The binder covers a compact patch on a PH domain-containing protein from Flavobacterium aquatile. There, a helical stretch of charged and polar residues runs into a hydrophobic loop, and a helix near the target's N-terminus adds more nonpolar surface.

Target sequence: MPFLVITKKKATKRKNKLKILTHSVQKMNGAIYKNEFWNHYGIGLDKTNKMLYFSTQSEEENSYEVINLKSIITCSVIKKQDNSNSITGLGLQLDFTDKSKPTVYLSFYERDKNIVLVNELDLIQRWSTTINEQLS

Starting design, a 75-residue minibinder: SNLSPAEQAKRERRIRLFKPHFRKLIRQLREGTAPVASVRDQFAQAVDHAKAVGLADHPEIKALIEEVERLLAAQ

Predicted starting complex, target first:
Amino acid sequence: MPFLVITKKKATKRKNKLKILTHSVQKMNGAIYKNEFWNHYGIGLDKTNKMLYFSTQSEEENSYEVINLKSIITCSVIKKQDNSNSITGLGLQLDFTDKSKPTVYLSFYERDKNIVLVNELDLIQRWSTTINEQLS
Amino acid sequence: SNLSPAEQAKRERRIRLFKPHFRKLIRQLREGTAPVASVRDQFAQAVDHAKAVGLADHPEIKALIEEVERLLAAQ
């Protein structure tokens, strides 16, 4: 596939992810405080309603998982490694105050889906900080 | 091979991910559109990953790896 075609397809996917995020946040009468897109992921934070939006798909309006941060007690960075200490996965674990609810895992990087780790370590640390600032 | 159909499908998906990645590094080196240090790091990770999943000796992937090595040696 030609480079120009790949670049335009990537830009179109990011525009669509932003449209879906914006629509979802507006339906909740919120405002996007921060958002980022990388590979096939999208994340957004609405500080007004303390709602976190996360997606691993580049299409479809209702593809964002919505997490009410008012219900979350901890946000932890999870680093998965193989026997050689190579990072195989990076994600955020969100634990509910209500212990009966299963934890949520937001995958930022999976080696089986993205063959190299580029900026995901910096990215996940920044979002961990941003999210933790919103927790009570 | 002795791989199940699901394992074969996973292997084919990985091959389809590795090829464009190495082609991107080749293009970046030929055109000078990325820092060489960044290309070296991504290449080293991709090669280690290919070895970990048994694809470093796949003929098409091996050929791409060798081309990146040639271009890096010429820097």
């Amino acid at each position: 596939m030609p480079f120009l075609v790949i670049t335009k397809k990537k830009a179109t996917k990011r525009k669509n992810k932003l449209k879906i995020l914006t629509h979802s946040v507006q339906k909740m009468n919120g405002a996007i405080y921060k958002n980022e897109f990388w590979n096939h992921y999208g994340i957004g934070l609405d500080k007004t309603n303390k709602m976190l939006y996360f997606s691993t798909q580049s299409e479809e309006e209702n593809s964002y998982e919505v997490i009410n941060l008012k219900s979350i007690i901890t946000c932890s960075v999870i680093k998965k490694q193989d026997n050689s200490n190579s990072i195989t996965g990076l994600g955020l674990q969100l634990d509910f105050t209500d212990k009966s609810k299963p934890t949520v895992y937001l995958s930022f990087y999976e080696r089986d889906k993205n063959i190299v780790l580029v900026n995901e370590l910096d990215l996940i640390q920044r979002w961990s900080t941003t999210i933790n600032e919103q927790l009570s | 091979s002795n791989l199940s159909p699901a394992e074969q499908a996973k292997r084919e998906r990985r091959i389809r991910l590795f090829k464009p990645h190495f082609r991107k590094l080749i293009r970046q080196l030929r055109e000078g559109t990325a820092p060489v240090a960044s290309v070296r790091d991504q290449f080293a990770q991709a090669v280690d990953h290919a070895k970990a999943v048994g694809l470093a000796d796949h003929p098409e992937i091996k050929a791409l790896i060798e081309e990146v090595e040639r271009l890096l040696a010429a820097q």

The target's polar stretch is R111, D112, K113 and N114, and its loop is I115, V116, L117 and V118. The binder meets them with its helices 1 and 2. Each step mutates the template, meaning the best design so far, and is compared with it. All structures and changes in binding described here are computed predictions, and none has been checked by experiment.

Problem: What do R27K in helix 1 and Q42N in helix 2 do to the starting design?

Solution: They are predicted to weaken binding. Binder R27 lies against target F3, and Q42 against target V116. The shorter replacements may not reach as well, but the variant cannot be placed reliably on the target. The template stays.

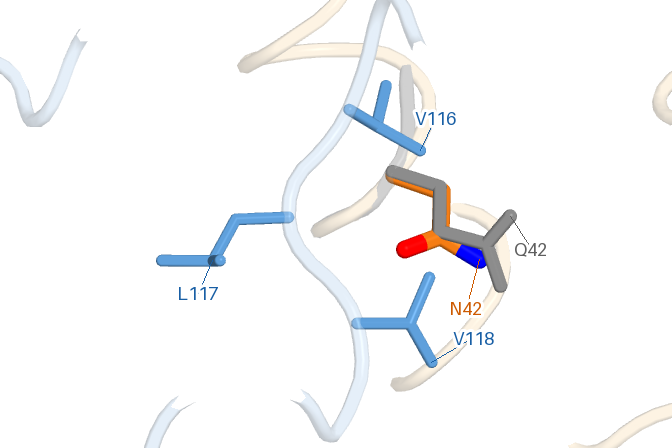
Q42N overlaid on the template's pose near target V116, L117 and V118, with the old side chain gray, the new one orange and target residues blue. These views use one predicted model apiece and draw its polar contacts as dashes; only those that persist from model to model count as bonds in the text.

Problem: How does the binder fare with R14K and R27S, both in helix 1?

Solution: Predicted affinity is about unchanged. Binder position 14 loses its salt bridge to target D112, position 27 leaves target F3, and L17 loses touch with target K113. These contacts apparently add little in this template, which is retained.

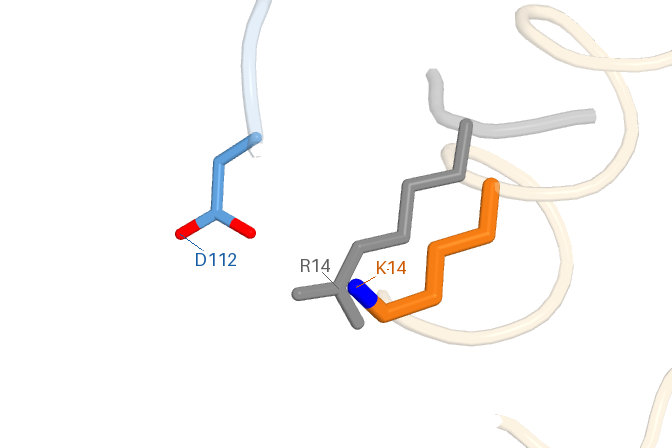
R14K beside target D112.

Problem: What if helix 2 takes A46F and H49K?

Solution: The variant is less likely to bind, by the model, and is dropped. Binder A46 only grazes target I115 and V116, while H49 rests on target R111 and I115 and hydrogen-bonds to the latter's backbone. Phenylalanine may crowd the loop, or lysine may miss the ring's contacts; no dependable structure settles which.

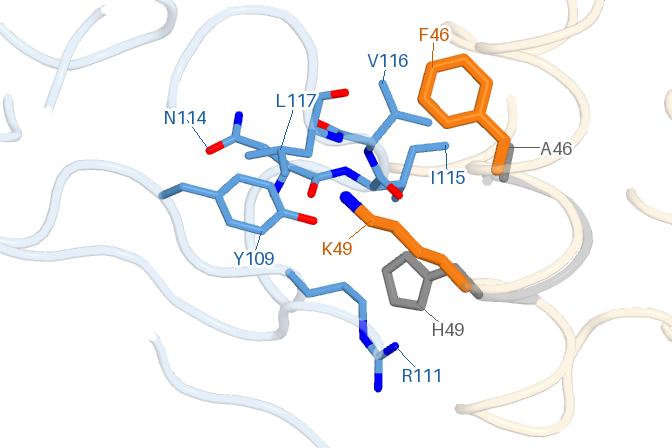
H49K and A46F overlaid on the template's pose near target R111, I115 and V116.

Problem: What follows from L17R and P20A in helix 1?

Solution: Predicted affinity increases. Like leucine, R17 lies along target K113 and I115, but it adds a hydrogen bond to the backbone of target D112. Arginine's nonpolar stem and hydrogen-donating tip plausibly suit this border between polar and greasy surfaces. Position 20 has no lasting contact either way, though removing proline may steady the helix. Both mutations enter the template.

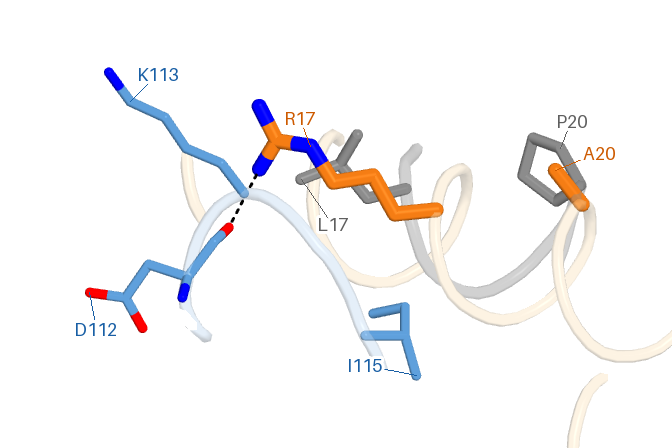
L17R and P20A with target D112, K113 and I115.

Problem: What comes of H21V in helix 1 with A52S in helix 2?

Solution: This step is predicted to strengthen binding greatly. Binder H21 touches target I115 and V116, V21 touches only I115, and position 52 has no steady partner before or after. The contacts do not explain so large a gain, although a small nonpolar side chain may fit the isoleucine better. Both mutations are carried forward.

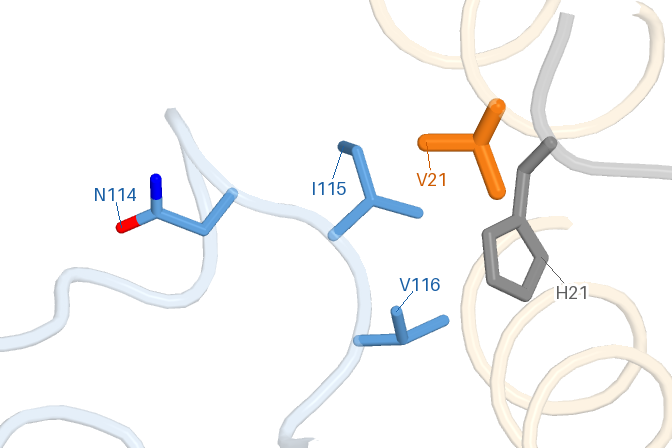
H21V near target N114, I115 and V116.

Problem: How does helix 1 respond to R17Q and F18Q?

Solution: Predicted affinity decreases sharply, so the template stands. Binder R17 and F18 both cover target I115, with R17 also against target K113. The variant's placement is uncertain, but two polar amides probably shelter an isoleucine poorly.

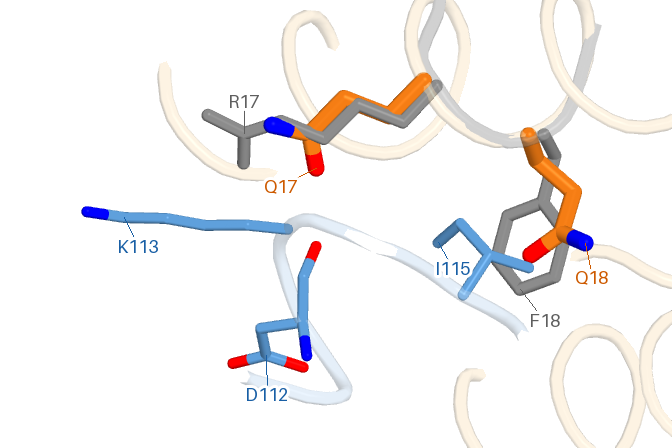
R17Q and F18Q overlaid on the template's pose near target D112, K113 and I115.

Problem: What happens with E31H in helix 1 and H49Y in helix 2?

Solution: By the model, the variant is more likely to bind. Y49 keeps histidine's contacts with target R111 and I115, but trades the hydrogen bond to the I115 backbone for one to target D112, which it also lies against. Tyrosine's longer reach may let it span loop and helix. Position 31 touches target F3 before and after, and binder R27 now meets target I6. Neither mutation is tested alone, and both join the template.

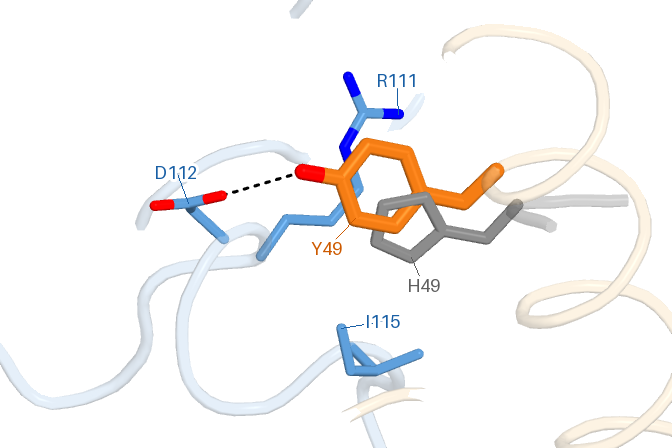
H49Y with target R111, D112 and I115.

Problem: What is the effect of R14N with Y49E?

Solution: The pair is predicted to weaken binding severely and is discarded. Binder R14 and Y49 both engage target D112. No reliable complex emerges, but removing a positive charge and adding a negative one near that aspartate could turn attraction into repulsion.

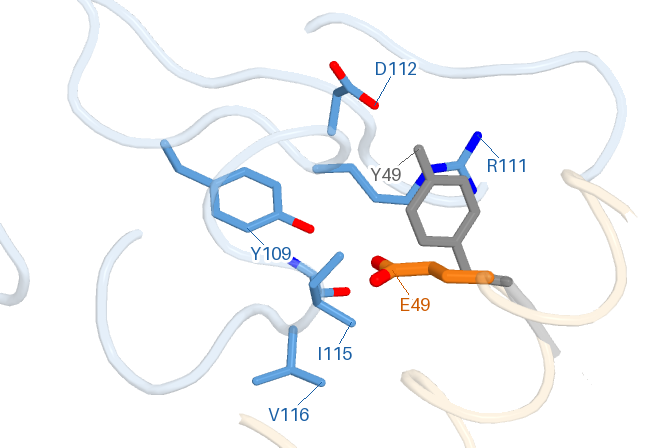
Y49E overlaid on the template's pose near target R111, D112 and I115.

Problem: Where do R14A and R27P lead?

Solution: The model makes this variant far less likely to bind, and it is set aside. Alanine cannot form R14's salt bridge to target D112, and proline replaces the arginine resting on target I6. The new arrangement is uncertain. Since both arginines were replaceable in an earlier template, proline distorting helix 1 is a reasonable suspect.

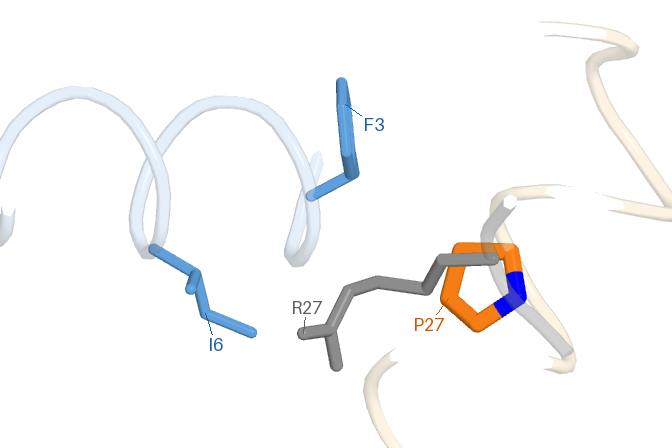
R27P near target F3 and I6.

Problem: What about F18W in helix 1 and A46V in helix 2?

Solution: Predicted affinity falls steeply, and neither is kept. Binder F18 sits on target I115, and A46 just brushes target I115 and V116. Both replacements add bulk and may overfill the space around the loop, though there is no trustworthy pose to show it.

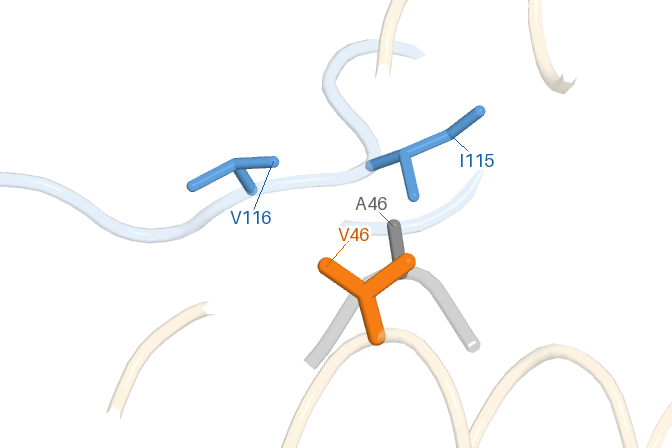
A46V beside target I115 and V116.

Problem: How do K10F and R27M in helix 1 compare with the template?

Solution: Predicted affinity holds about level. F10 lies against target D112, which lysine hardly reached, and M27 contacts target F3 where arginine met target I6. A phenyl ring probably gains little from a carboxylate, and exchanging nonpolar partners may be an even trade. The template is unchanged.

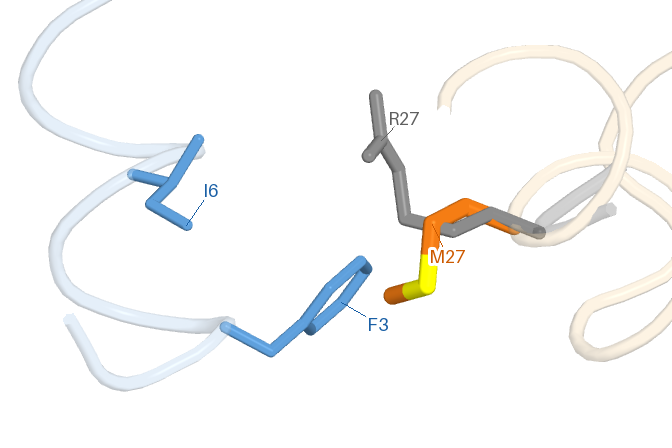
R27M with target F3 and I6.

Problem: What do R14K and R17F do together?

Solution: They are predicted to weaken binding greatly and are not adopted. Binder R14 pairs with the charge of target D112, and R17 bonds to its backbone. The variant cannot be positioned with confidence. R14K was tolerated in an earlier template, so suspicion leans toward phenylalanine, whose side chain cannot supply that hydrogen bond.

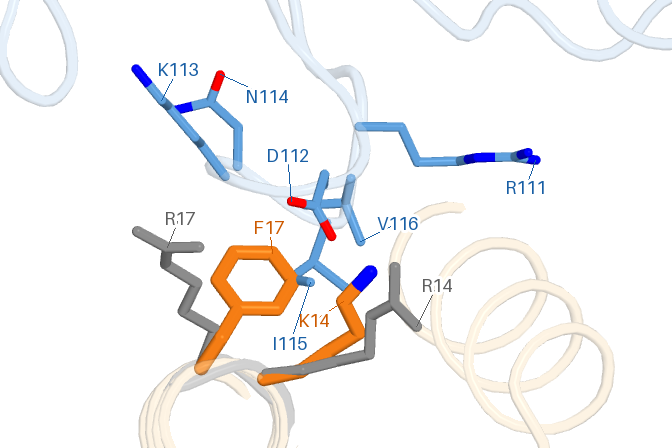
R17F and R14K overlaid on the template's pose near target D112, K113 and I115.

Problem: What results from R17M in helix 1 with D41G in helix 2?

Solution: Predicted affinity decreases markedly, leaving the template in place. M17 still touches target K113 and I115 but loses the backbone bond to target D112, which binder R13 picks up. Position 41 gives up a faint contact with target L117, and binder R27 leaves target I6. R13 may be a poor stand-in, or glycine may loosen helix 2.

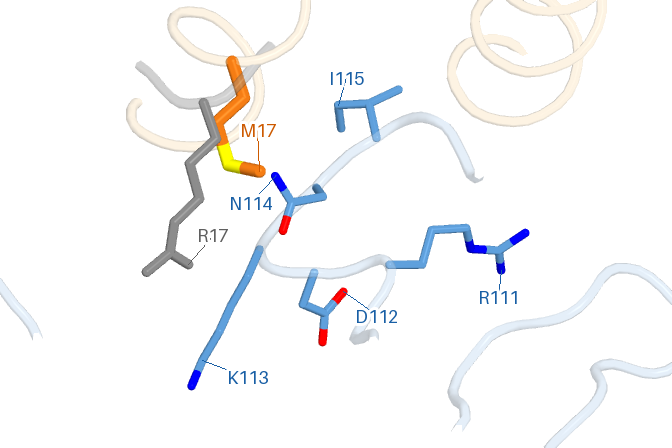
R17M near target D112, K113 and I115.

Problem: How does the design fare with R14M and Y49H?

Solution: It is less likely to bind, by the model, and is passed over. M14 touches target D112 without a salt bridge. H49 lets go of that aspartate and bonds to the backbone of target I115 again. Losing both polar links to D112 is a plausible cause.

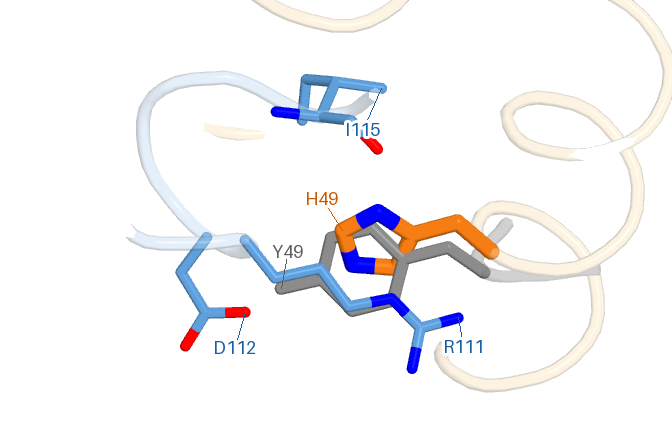
Y49H with target R111, D112 and I115.

Problem: What happens when helix 2 carries Q42H and Y49I?

Solution: Predicted affinity decreases greatly, and the template is retained. Binder Q42 rests against target V116 and V118, while Y49 spans target R111, D112 and I115 and hydrogen-bonds to the aspartate. Isoleucine is shorter and has no hydroxyl for that bond, and histidine may follow the loop less well than a flexible glutamine. The variant's position on the target is too uncertain to confirm either idea.

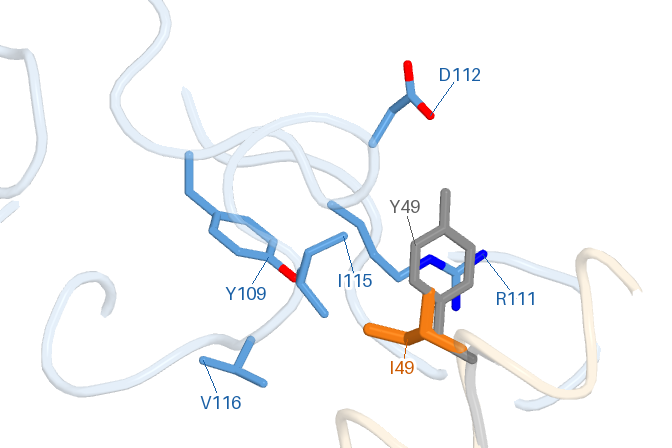
Y49I overlaid on the template's pose near target R111, D112 and I115.

Problem: And if Y49H comes with R17L?

Solution: These returns to starting residues are predicted to weaken binding, so the template holds. L17 still covers target K113 and I115, and H49 regains its backbone bond to target I115, but neither hydrogen-bonds to target D112. Binder R27 also loses target I6. The pattern again suggests that bonds to D112 matter.

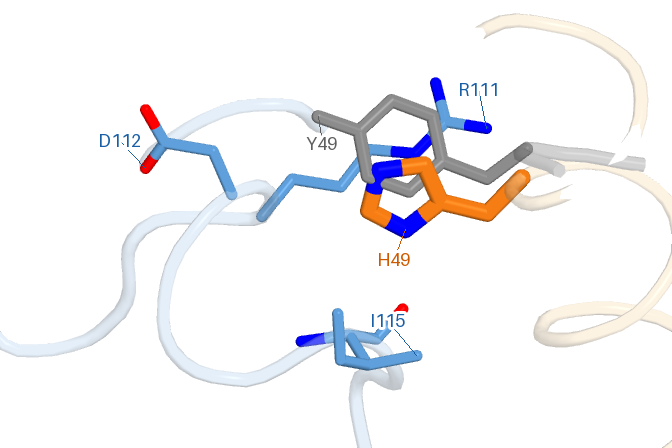
Y49H beside target R111, D112 and I115.

Problem: What changes with R17E and R27Q?

Solution: Predicted affinity drops heavily, and the variant is discarded. E17 only skims target D112 and I115, losing arginine's hydrogen bond and close packing, while Q27 has no steady partner in place of target I6. The aspartate probably repels the glutamate.

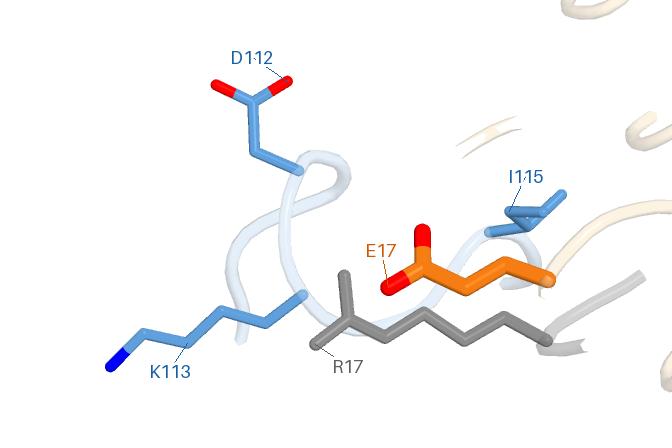
R17E near target D112, K113 and I115.

Problem: How does helix 2 respond to Q45V and Y49W?

Solution: Binding is predicted to weaken greatly, and neither mutation is kept. Binder Q45 lies across target V116 and L117 and hydrogen-bonds to the L117 backbone, which valine's side chain cannot do. Tryptophan may also be too broad for tyrosine's place beside target D112, but the new contacts are uncertain.

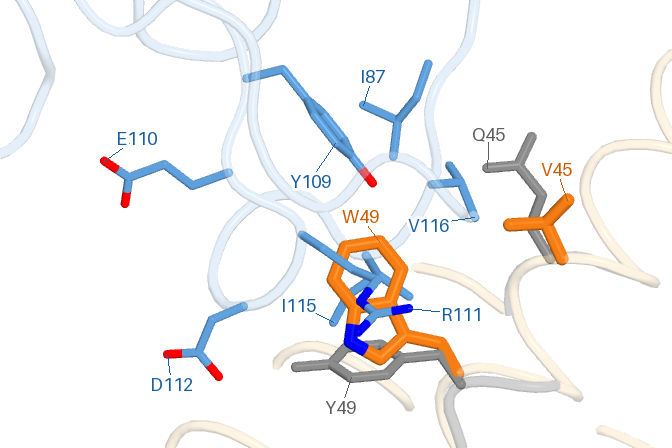
Y49W and Q45V overlaid on the template's pose near target R111, D112, I115 and V116.

Problem: What is the outcome of A46I with Y49V?

Solution: The variant is far less likely to bind, by the model, and the template remains. Isoleucine may crowd target I115 and V116, which alanine merely grazes, and valine lacks tyrosine's reach and hydroxyl for target D112. Without a reliable pose, both ideas remain inferences.

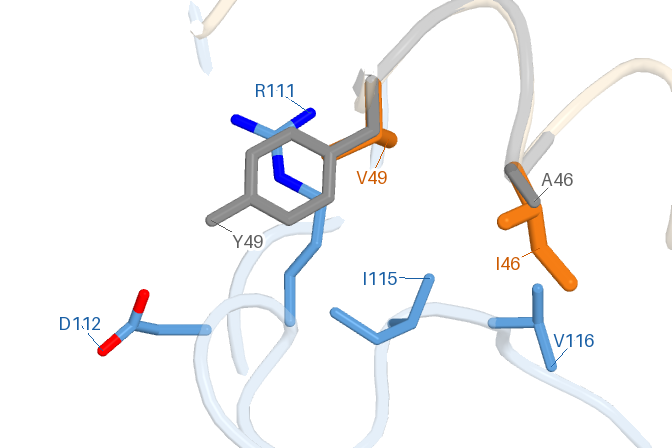
Y49V and A46I overlaid on the template's pose near target R111, D112, I115 and V116.

The best design overall carries L17R, P20A, H21V, E31H, H49Y and A52S. Its interface is modelled with confidence, and its predicted affinity is far above that of the starting design.

Final sequence: SNLSPAEQAKRERRIRRFKAVFRKLIRQLRHGTAPVASVRDQFAQAVDYAKSVGLADHPEIKALIEEVERLLAAQ

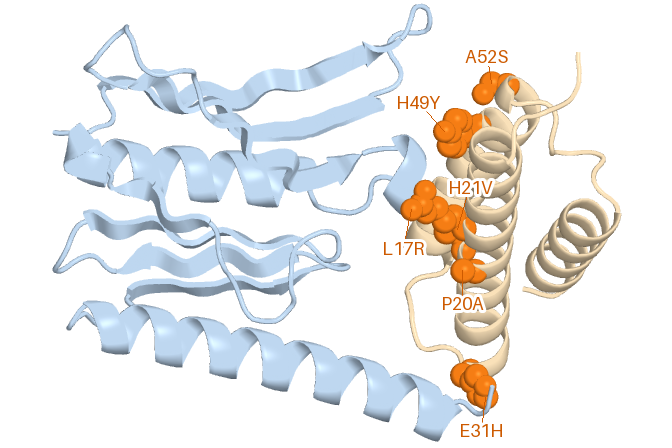
The whole final complex, with the target pale blue, the binder pale orange and side chains that differ from the start as orange spheres.

For this target, the predictions favor a binder that surrounds target I115 with nonpolar surface while offering polar partners to target D112. Arginine at binder position 17 and tyrosine at 49 each do both jobs. Phenylalanine at 18 and a compact valine at 21 complete the cover, while arginine at 14 supplies a salt bridge, though one that was dispensable in the starting design. Glutamines at 42 and 45 follow the target loop from V116 to V118, with Q45 bonding to its backbone. Binder positions 27 and 31 meet target I6 and F3, and 27 appears fairly tolerant.

Because the mutations come in pairs, individual blame is tentative, but the predictions disfavor acidic residues at 17 or 49, replacements there that give up the hydrogen bonds to target D112, added bulk at 46, and new prolines or glycines within the binder's helices.